The binder covers a patch of the conjugal transfer protein TrbB, from Enterobacterales, where strands bearing aromatic and aliphatic side chains meet a helix and nearby loops, with charged residues among them. Structures and outcomes here are computed rather than measured, each effect resting on a model's assessment of the predicted interface.

Target sequence: MLPVHLASASTLDEIRALESARRQPSQSQPELSQGRSAESVRAYSLPDGRQINVADYRIVLFMQASCHYCQQFDPQLIQLSTQTGFKVFPYTLDGQGDASFPDAIPAPRAVLDQFFGPGSNGVTPTTFLVNVNTLQSWPLAQGLTDMNSLLQRISQALMIK

Starting minibinder, 68 residues: QAALSEEDREKLRKRKEYFMDHFRFEARLYRRIILRLAARGRFREARERLAEFLRFLRHLYERVLLRQ

Here is the predicted structure of the unmutated complex.
Amino acid sequence: MLPVHLASASTLDEIRALESARRQPSQSQPELSQGRSAESVRAYSLPDGRQINVADYRIVLFMQASCHYCQQFDPQLIQLSTQTGFKVFPYTLDGQGDASFPDAIPAPRAVLDQFFGPGSNGVTPTTFLVNVNTLQSWPLAQGLTDMNSLLQRISQALMIK
Amino acid sequence: QAALSEEDREKLRKRKEYFMDHFRFEARLYRRIILRLAARGRFREARERLAEFLRFLRHLYERVLLRQ
């Protein structure tokens, strides 16, 4: 039961953003989808002075167990996730998780088409940032990328409105 | 049973939380994809995406509930 209308109106988006900025955006309603849910409220500071709630975003990772670059990238992504609080949704393109993401989910066709374009088989490692409420996404990296560069790309994505 | 410590319970809880979190994201994503396909008259593709999501849901059920 997902509210599909939340992403449609700019006026509603402005009201929600203003409410979040003025209220404690701690999901103060712990029922169902917001408030003080089990998710910890964690702020991420942008270079422009804004703070965002990391719980509204996820890093989507496409990886393969057999991918040499993923073996270097995946542990670094875990470290970034721990340091910032952005959680990771790992997808595997070869059906296997790795030591960093043993529970990676095989990427479905619809997910591959959505992030890489229709008919694409994807490239690993590849990361996107996704707003889980609006489903807006931003490409972060394709190929091996160091943690500091990835942080810069996350901040840049969130500053672009 | 002392080996079922705080550490083991925490690992199980985190794994369950991850799968639930991922399921909510996938459900929301598939709903948007299916609705967009249907709005464009691409009903066969919409049904294929729905079948794909139901197979994913079954896979998740087997991974989460059967590994109590």
């Amino acid at each position: 039961m997902l509210p599909v209308h939340l992403a449609s109106a700019s006026t509603l988006d402005e009201i929600r953003a203003l409410e979040s900025a003025r209220r404690q955006p701690s999901q103060s309603q712990p029922e169902l989808s917001q408030g003080r849910s089990a998710e910890s409220v964690r702020a991420y500071s942008l270079p422009d002075g804004r703070q965002i709630n990391v719980a509204d975003y996820r890093i989507v990772l496409f990886m393969q167990a057999s991918c040499h670059y993923c073996q270097q990238f995946d542990p670094q992504l875990i470290q970034l996730s721990t340091q910032t609080g952005f959680k990771v949704f790992p997808y595997t393109l070869d059906g296997q998780g790795d030591a960093s993401f043993p529970d990676a989910i095989p990427a479905p066709r619809a997910v591959l088409d959505q992030f890489f374009g229709p008919g694409s088989n994807g490239v690993t490692p590849t990361t996107f940032l996704v707003n889980v409420n609006t489903l807006q996404s931003w490409p972060l990296a394709q190929g091996l990328t160091d943690m500091n560069s990835l942080l810069q790309r996350i901040s840049q994505a969130l500053m672009i409105k | 049973q002392a080996a079922l410590s705080e550490e083991d319970r925490e690992k199980l809880r985190k794994r369950k939380e991850y799968f639930m979190d991922h399921f909510r994201f996938e459900a929301r994503l598939y709903r948007r994809i299916i609705l967009r396909l249907a709005a464009r008259g691409r009903f066969r593709e919409a049904r294929e995406r729905l079948a794909e999501f139901l197979r994913f849901l079954r896979h998740l059920y087997e991974r989460v509930l059967l590994r109590q």

The binder's first helix supplies most of the starting interface. Its H22, F25 and E26 lie over the target's strand residues F89 and Y91, while its D21 and R15 form salt bridges with target R58 and D103, respectively. From the second helix, binder F56 rests against target I105. This design is the first incumbent, and every substitution is made on the binder.

E52L replaces a second-helix glutamate that only grazes target P108, R109 and A110. As long as E52L is included, the binder is predicted to underperform the incumbent. The leucine finds no lasting partner and the binder shifts, so the carboxylate may suit the start of this target helix better than a hydrocarbon does. The starting design stays.

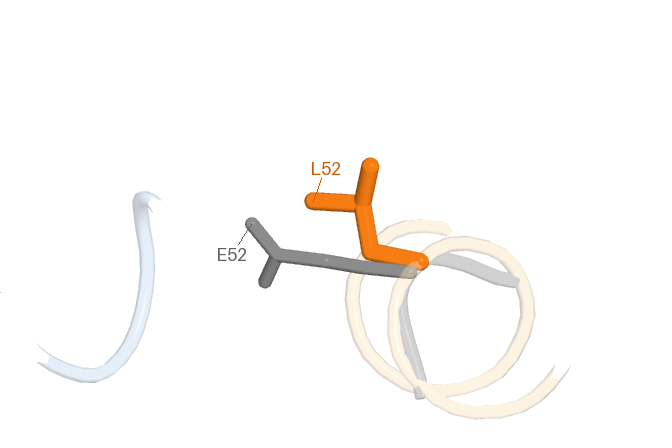
E52L with the old binder laid onto the new pose, old side chain gray and new one orange; target residues, blue in close-ups, are too distant to be drawn here. Here and below, any dashes link polar atoms that lie close in one sampled model; the text goes by what most predictions agree on, which may be fewer bonds.

F25V and Y30S shrink two aromatics on the first helix. F25 sits against target F89, F115, V130 and L135, and Y30 against target A110. Should both substitutions be made, recognition of the target is expected to deteriorate sharply. The model cannot place this variant with confidence. Valine is plausibly too small for the hydrophobic patch under F25, though the loss of the tyrosine may also contribute.

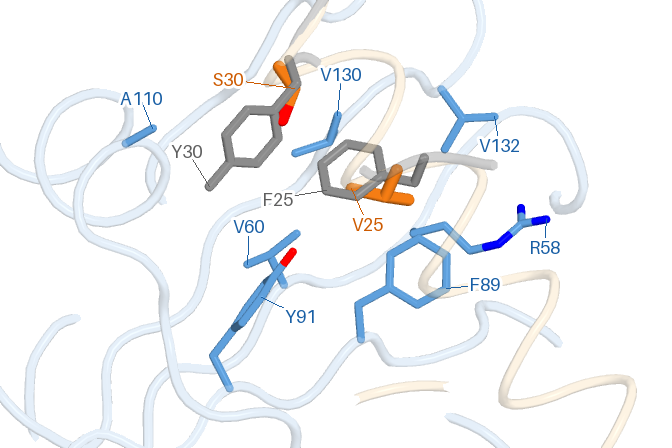
F25V and Y30S laid onto the earlier design's pose, with target V60, F89, Y91, A110 and V130.

H22F and E26L alter two first-helix residues that each hydrogen-bond to target Y91 and lean on it, with H22 also touching target F89 and I105. What this variant does to predicted binding, relative to the incumbent, is reduce it. In a shifted pose, F22 lies against target F89, P90, Y91 and I105, while L26 only brushes Y91 and V111. Leaving this strand without a polar partner at either position is a likely cost.

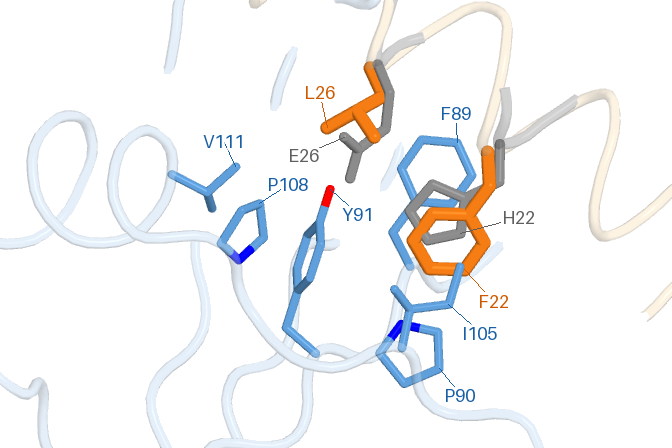
H22F and E26L near target F89, P90, Y91, I105 and V111, with the old binder laid onto the new pose.

D21F and F56R change one residue on each helix. D21 pairs with target R58 and touches F89, and F56 meets target I105. As long as this pair is included, the binder is expected to fall far short of the incumbent. The binder moves, with F21 against target R58 and F89, and R56 touching target P108 and hydrogen-bonding to the P106 backbone. The lost salt bridge, the lost hydrophobic contact with I105, or both could be responsible.

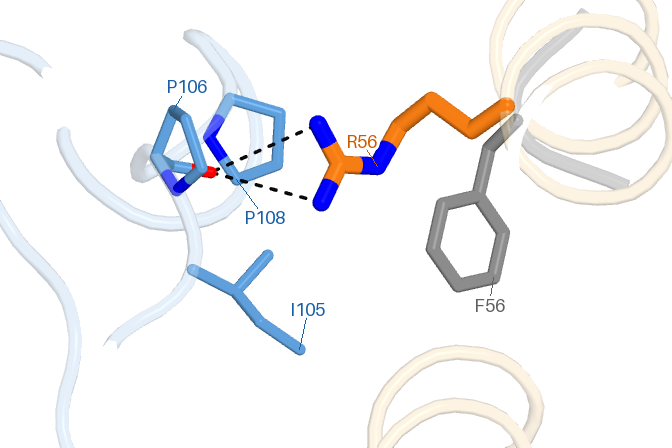
F56R beside target I105, P106 and P108, with the old binder laid onto the new pose.

L29W enlarges a first-helix leucine that rests on target Q114, and F56Y adds a hydroxyl to the ring beside target I105. Should these substitutions be made, modelled recognition will deteriorate greatly. W29 keeps Q114 and adds target L135, and Y56 keeps I105 and adds target P108. However, the pose shifts and binder F25 and R28 both lose L135. The indole may crowd out its neighbours, although its effect is not isolated.

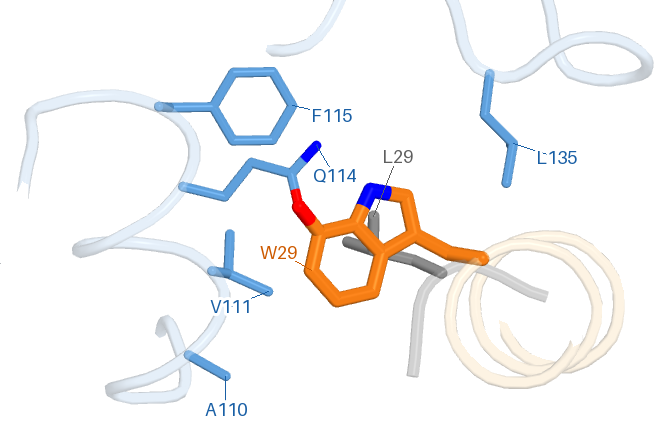
L29W among target A110, V111, Q114, F115 and L135.

L29E, on its own, puts an acid in place of the same leucine against target Q114. What this variant does to computed binding is reduce it severely. E29 gains a hydrogen bond to Q114, but the binder settles differently. Its second helix reaches target G95 and P106, while H22 leaves target I105 and R15 loses its salt bridge. One new hydrogen bond probably does not repay the cost of partly burying a charge.

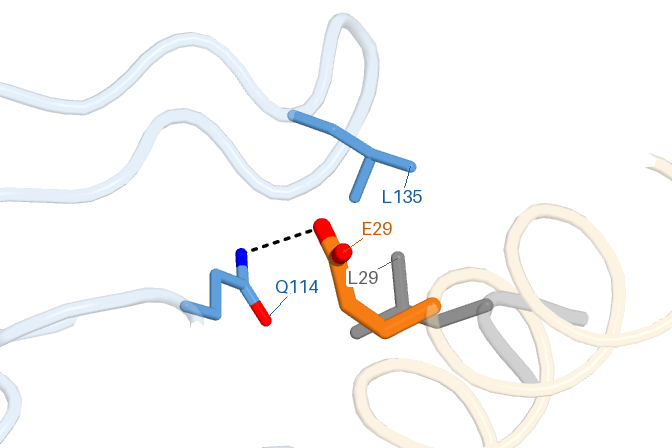
L29E with target Q114 and L135, the old binder laid onto the new pose.

F19H and D21N replace a first-helix ring that lies on target D103 and I105, and the aspartate paired with target R58. With both included, the binder is predicted to trail the incumbent by a wide margin. The pose shifts, leaving H19 scarcely in reach of D103 and N21 only skimming target R58 and F89. A neutral amide cannot form the salt bridge and histidine is less hydrophobic than phenylalanine, so each may loosen this end of the helix.

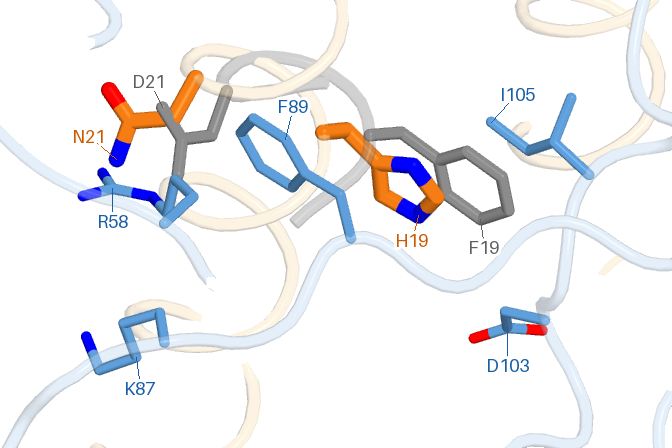
D21N and F19H with target R58, K87, F89, D103 and I105.

E17S removes a first-helix glutamate that has no persistent contact with the target. Should it be made, recognition is expected to deteriorate. The serine has no partner either, and binder Y30 gains a contact with target P108. The contacts do not explain the loss, though serine's weaker preference for helices is one possibility.

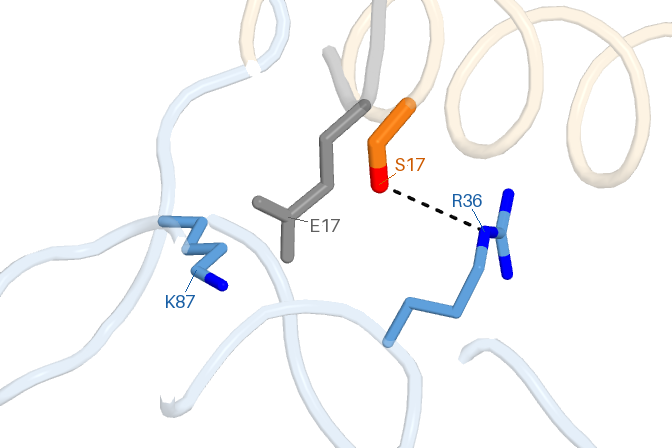
E17S with target R36 and K87.

R24F puts an aromatic ring in place of a first-helix arginine that likewise has no regular partner on the target. Its effect on predicted binding is to reduce it. F24 also stays unengaged, so the contacts offer no explanation. The starting design remains the incumbent.

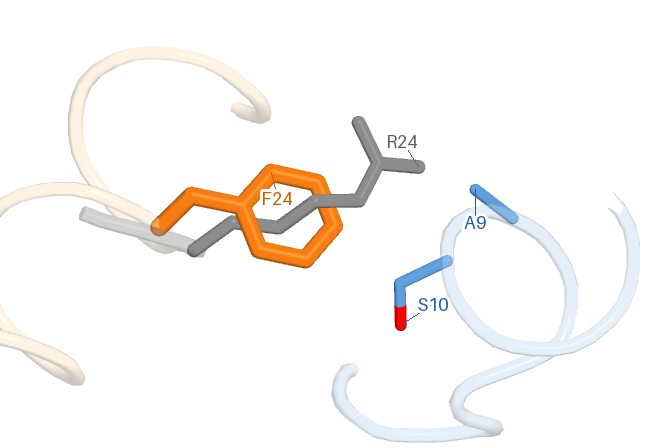
R24F near target A9 and S10, with the old binder laid onto the new pose.

D21Y replaces the acid paired with target R58, and R28E reverses the charge of a first-helix residue lying on target L135. As long as both are included, the binder is expected to underperform the incumbent badly. No reliable placement emerges, so new contacts cannot be read. Removing the acid at position 21 again coincides with a large loss, but again in company with another substitution.

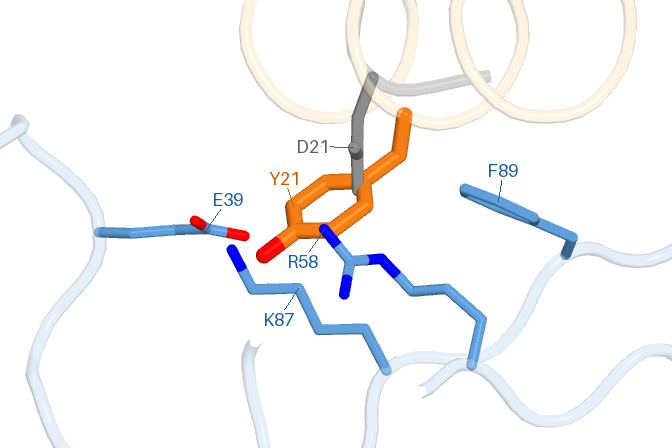
D21Y laid onto the earlier design's pose, with target E39, R58, K87 and F89.

F19Y adds a hydroxyl to the ring on target D103 and I105, and D21E lengthens the acid that meets target R58 and F89. Should this pair be introduced, modelled recognition will deteriorate. The old contacts persist, Y19 adds a hydrogen bond to D103, and E21 adds a salt bridge to target K87. These gains do not account for the result; perhaps exposed polar bonds return less than they cost in lost hydration and flexibility.

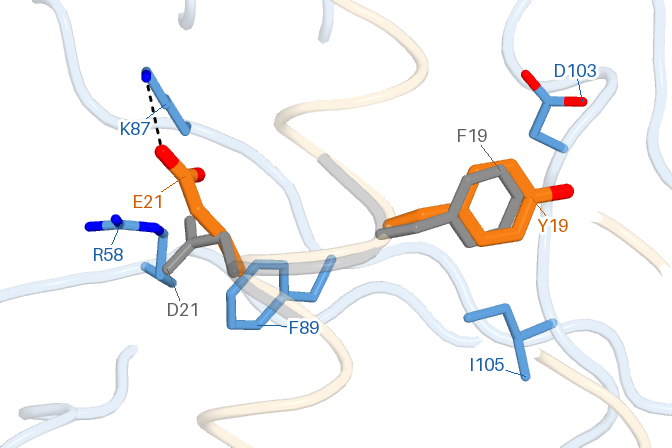
D21E and F19Y with target R58, K87, F89, D103 and I105.

F25W enlarges the ring on target F89, F115, V130 and L135. With it, R32E replaces a first-helix arginine that touches L135 and hydrogen-bonds to the backbone of target T134. What this variant does to predicted binding is essentially nothing. In a shifted pose, W25 gives up L135 but adds target V60, Y91 and V132, while E32 keeps L135 and loses the hydrogen bond. The patch seems to accept a larger aromatic, though a gain and a loss could be cancelling. Neither substitution is kept.

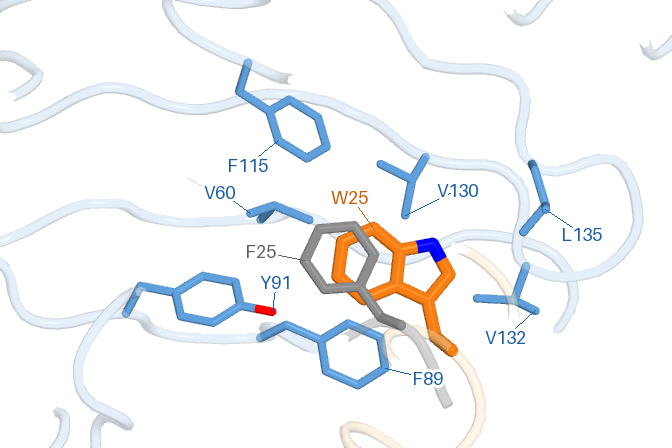
F25W among target V60, F89, Y91, F115, V130, V132 and L135.

Y18D replaces a first-helix tyrosine that rests on target P90 and D103 and hydrogen-bonds to the D103 backbone. As long as Y18D is included, the binder is predicted to track the incumbent closely. D18 merely grazes target K87, and a shift brings binder K14 near that like-charged lysine and binder Y30 onto target P108. The tyrosine's contacts appear dispensable, but the incumbent stands.

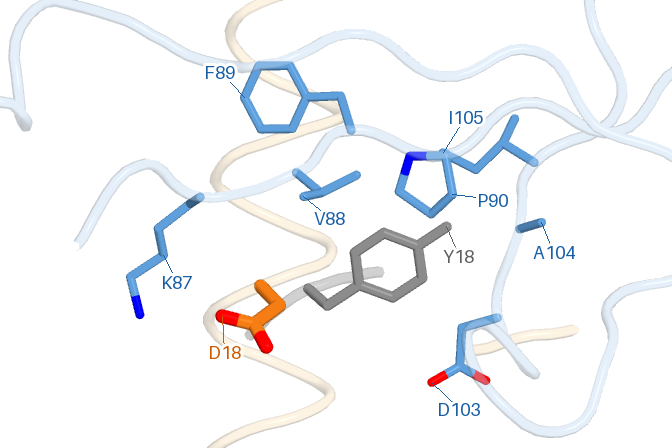
Y18D with target K87, F89, P90, D103 and I105.

F23R exchanges a first-helix phenylalanine that lacks any stable target contact for an arginine. Should it be made, recognition of the target is expected to improve. R23 itself only brushes target L12, but the binder shifts and its R63 gains a hydrogen bond to the backbone of target A104. The benefit may therefore be indirect, arising from how the binder sits. F23R is carried forward in the new incumbent.

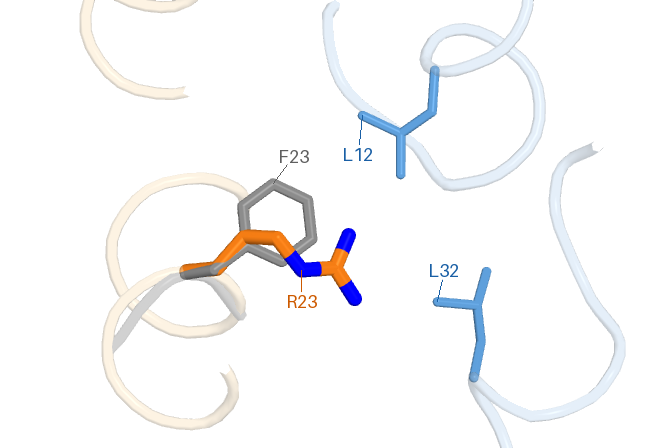
F23R near target L12 and L32, with the old binder laid onto the new pose.

On that background, F19L trims the ring against target D103 and I105, and L29K puts a positive charge where leucine meets target Q114. What this variant does to computed binding, relative to the incumbent, is reduce it. The binder adopts a different pose, with L19 on target P139 and K29 hydrogen-bonding to target T145 and the Q142 backbone. The move suggests that F19, L29 or both help hold the original placement, and both are retained.

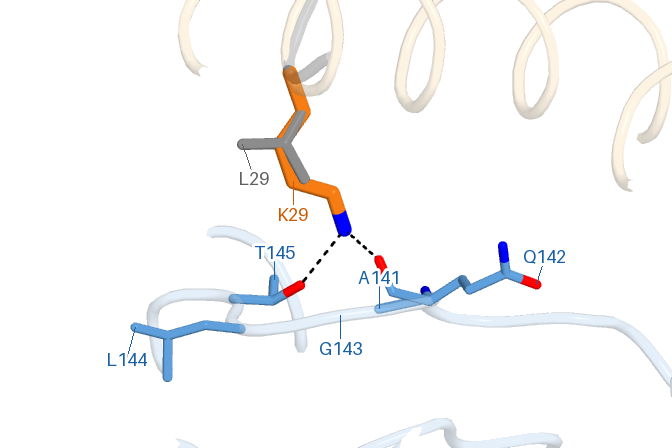
L29K with target A141, Q142, G143, L144 and T145, the old binder laid onto the new pose.

H22R replaces the histidine that touches target F89, Y91 and I105 and hydrogen-bonds to Y91. Alongside it, L50H changes a second-helix leucine in glancing contact with target L6. As long as both are included, the binder is predicted to outbind the incumbent. R22 lies along F89 and hydrogen-bonds to the backbone of target P90, while H50 rests on target T11. As the pose shifts, binder F25 gains target V60, Y30 gains P108, and R32 bonds to the L135 backbone, whereas binder R15 and Y18 let go of target D103 and P90, respectively. Arginine may suit this site because it can cover a ring while reaching a backbone carbonyl, but the credit cannot be divided. Both substitutions are kept.

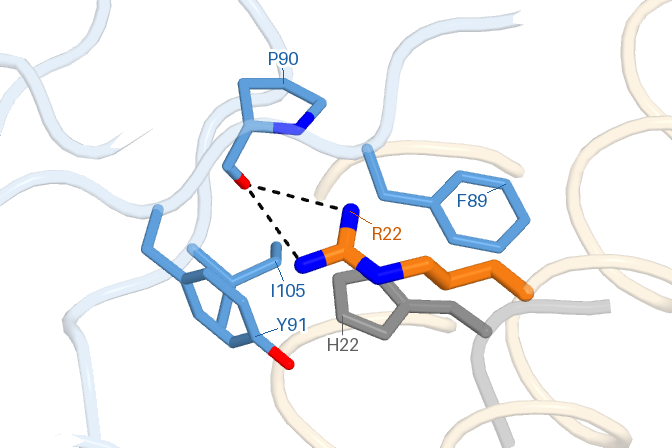
H22R with target F89, P90, Y91 and I105.

The best design overall carries H22R, F23R and L50H. Its interface is modelled with confidence, and it is predicted to bind far better than the starting design.

Final sequence: QAALSEEDREKLRKRKEYFMDRRRFEARLYRRIILRLAARGRFREARERHAEFLRFLRHLYERVLLRQ

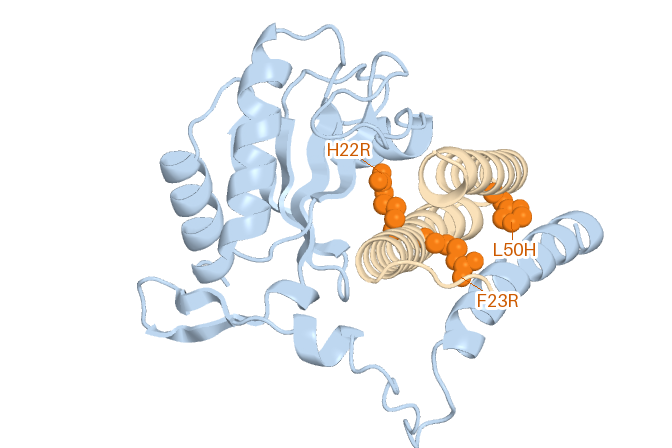
The whole final complex, target pale blue and binder pale orange, with the side chains changed by H22R, F23R and L50H as orange spheres.

The predictions favor a first helix that covers target F89 and Y91 with both hydrophobic and polar groups. That means aspartate at binder position 21 facing target R58, arginine at 22 reaching the P90 backbone, a large aromatic at 25 over V60, F89 and V130, and glutamate at 26 bonding to Y91. They also favor keeping phenylalanine at 19 and leucine at 29, the latter against target Q114, and placing arginine at the peripheral position 23. On the second helix, the preferred design has H50 on target T11, E52 bonding to the backbone of R109 and A110, F56 against Y91, I105 and P108, and R63 bonding to the backbone of G95 and A104. Of these preferences, only those at 23, 29 and 52 rest on single substitutions.

The predictions disfavor variants that remove the acid at 21, shrink the ring at 25, put charge or bulk at 29, make both 22 and 26 nonpolar, or place leucine at 52. Binder position 18 appears tolerant, yet E17 and R24 are worth keeping despite having no lasting partner, and extra hydrogen bonds or salt bridges do not by themselves bring better predicted binding.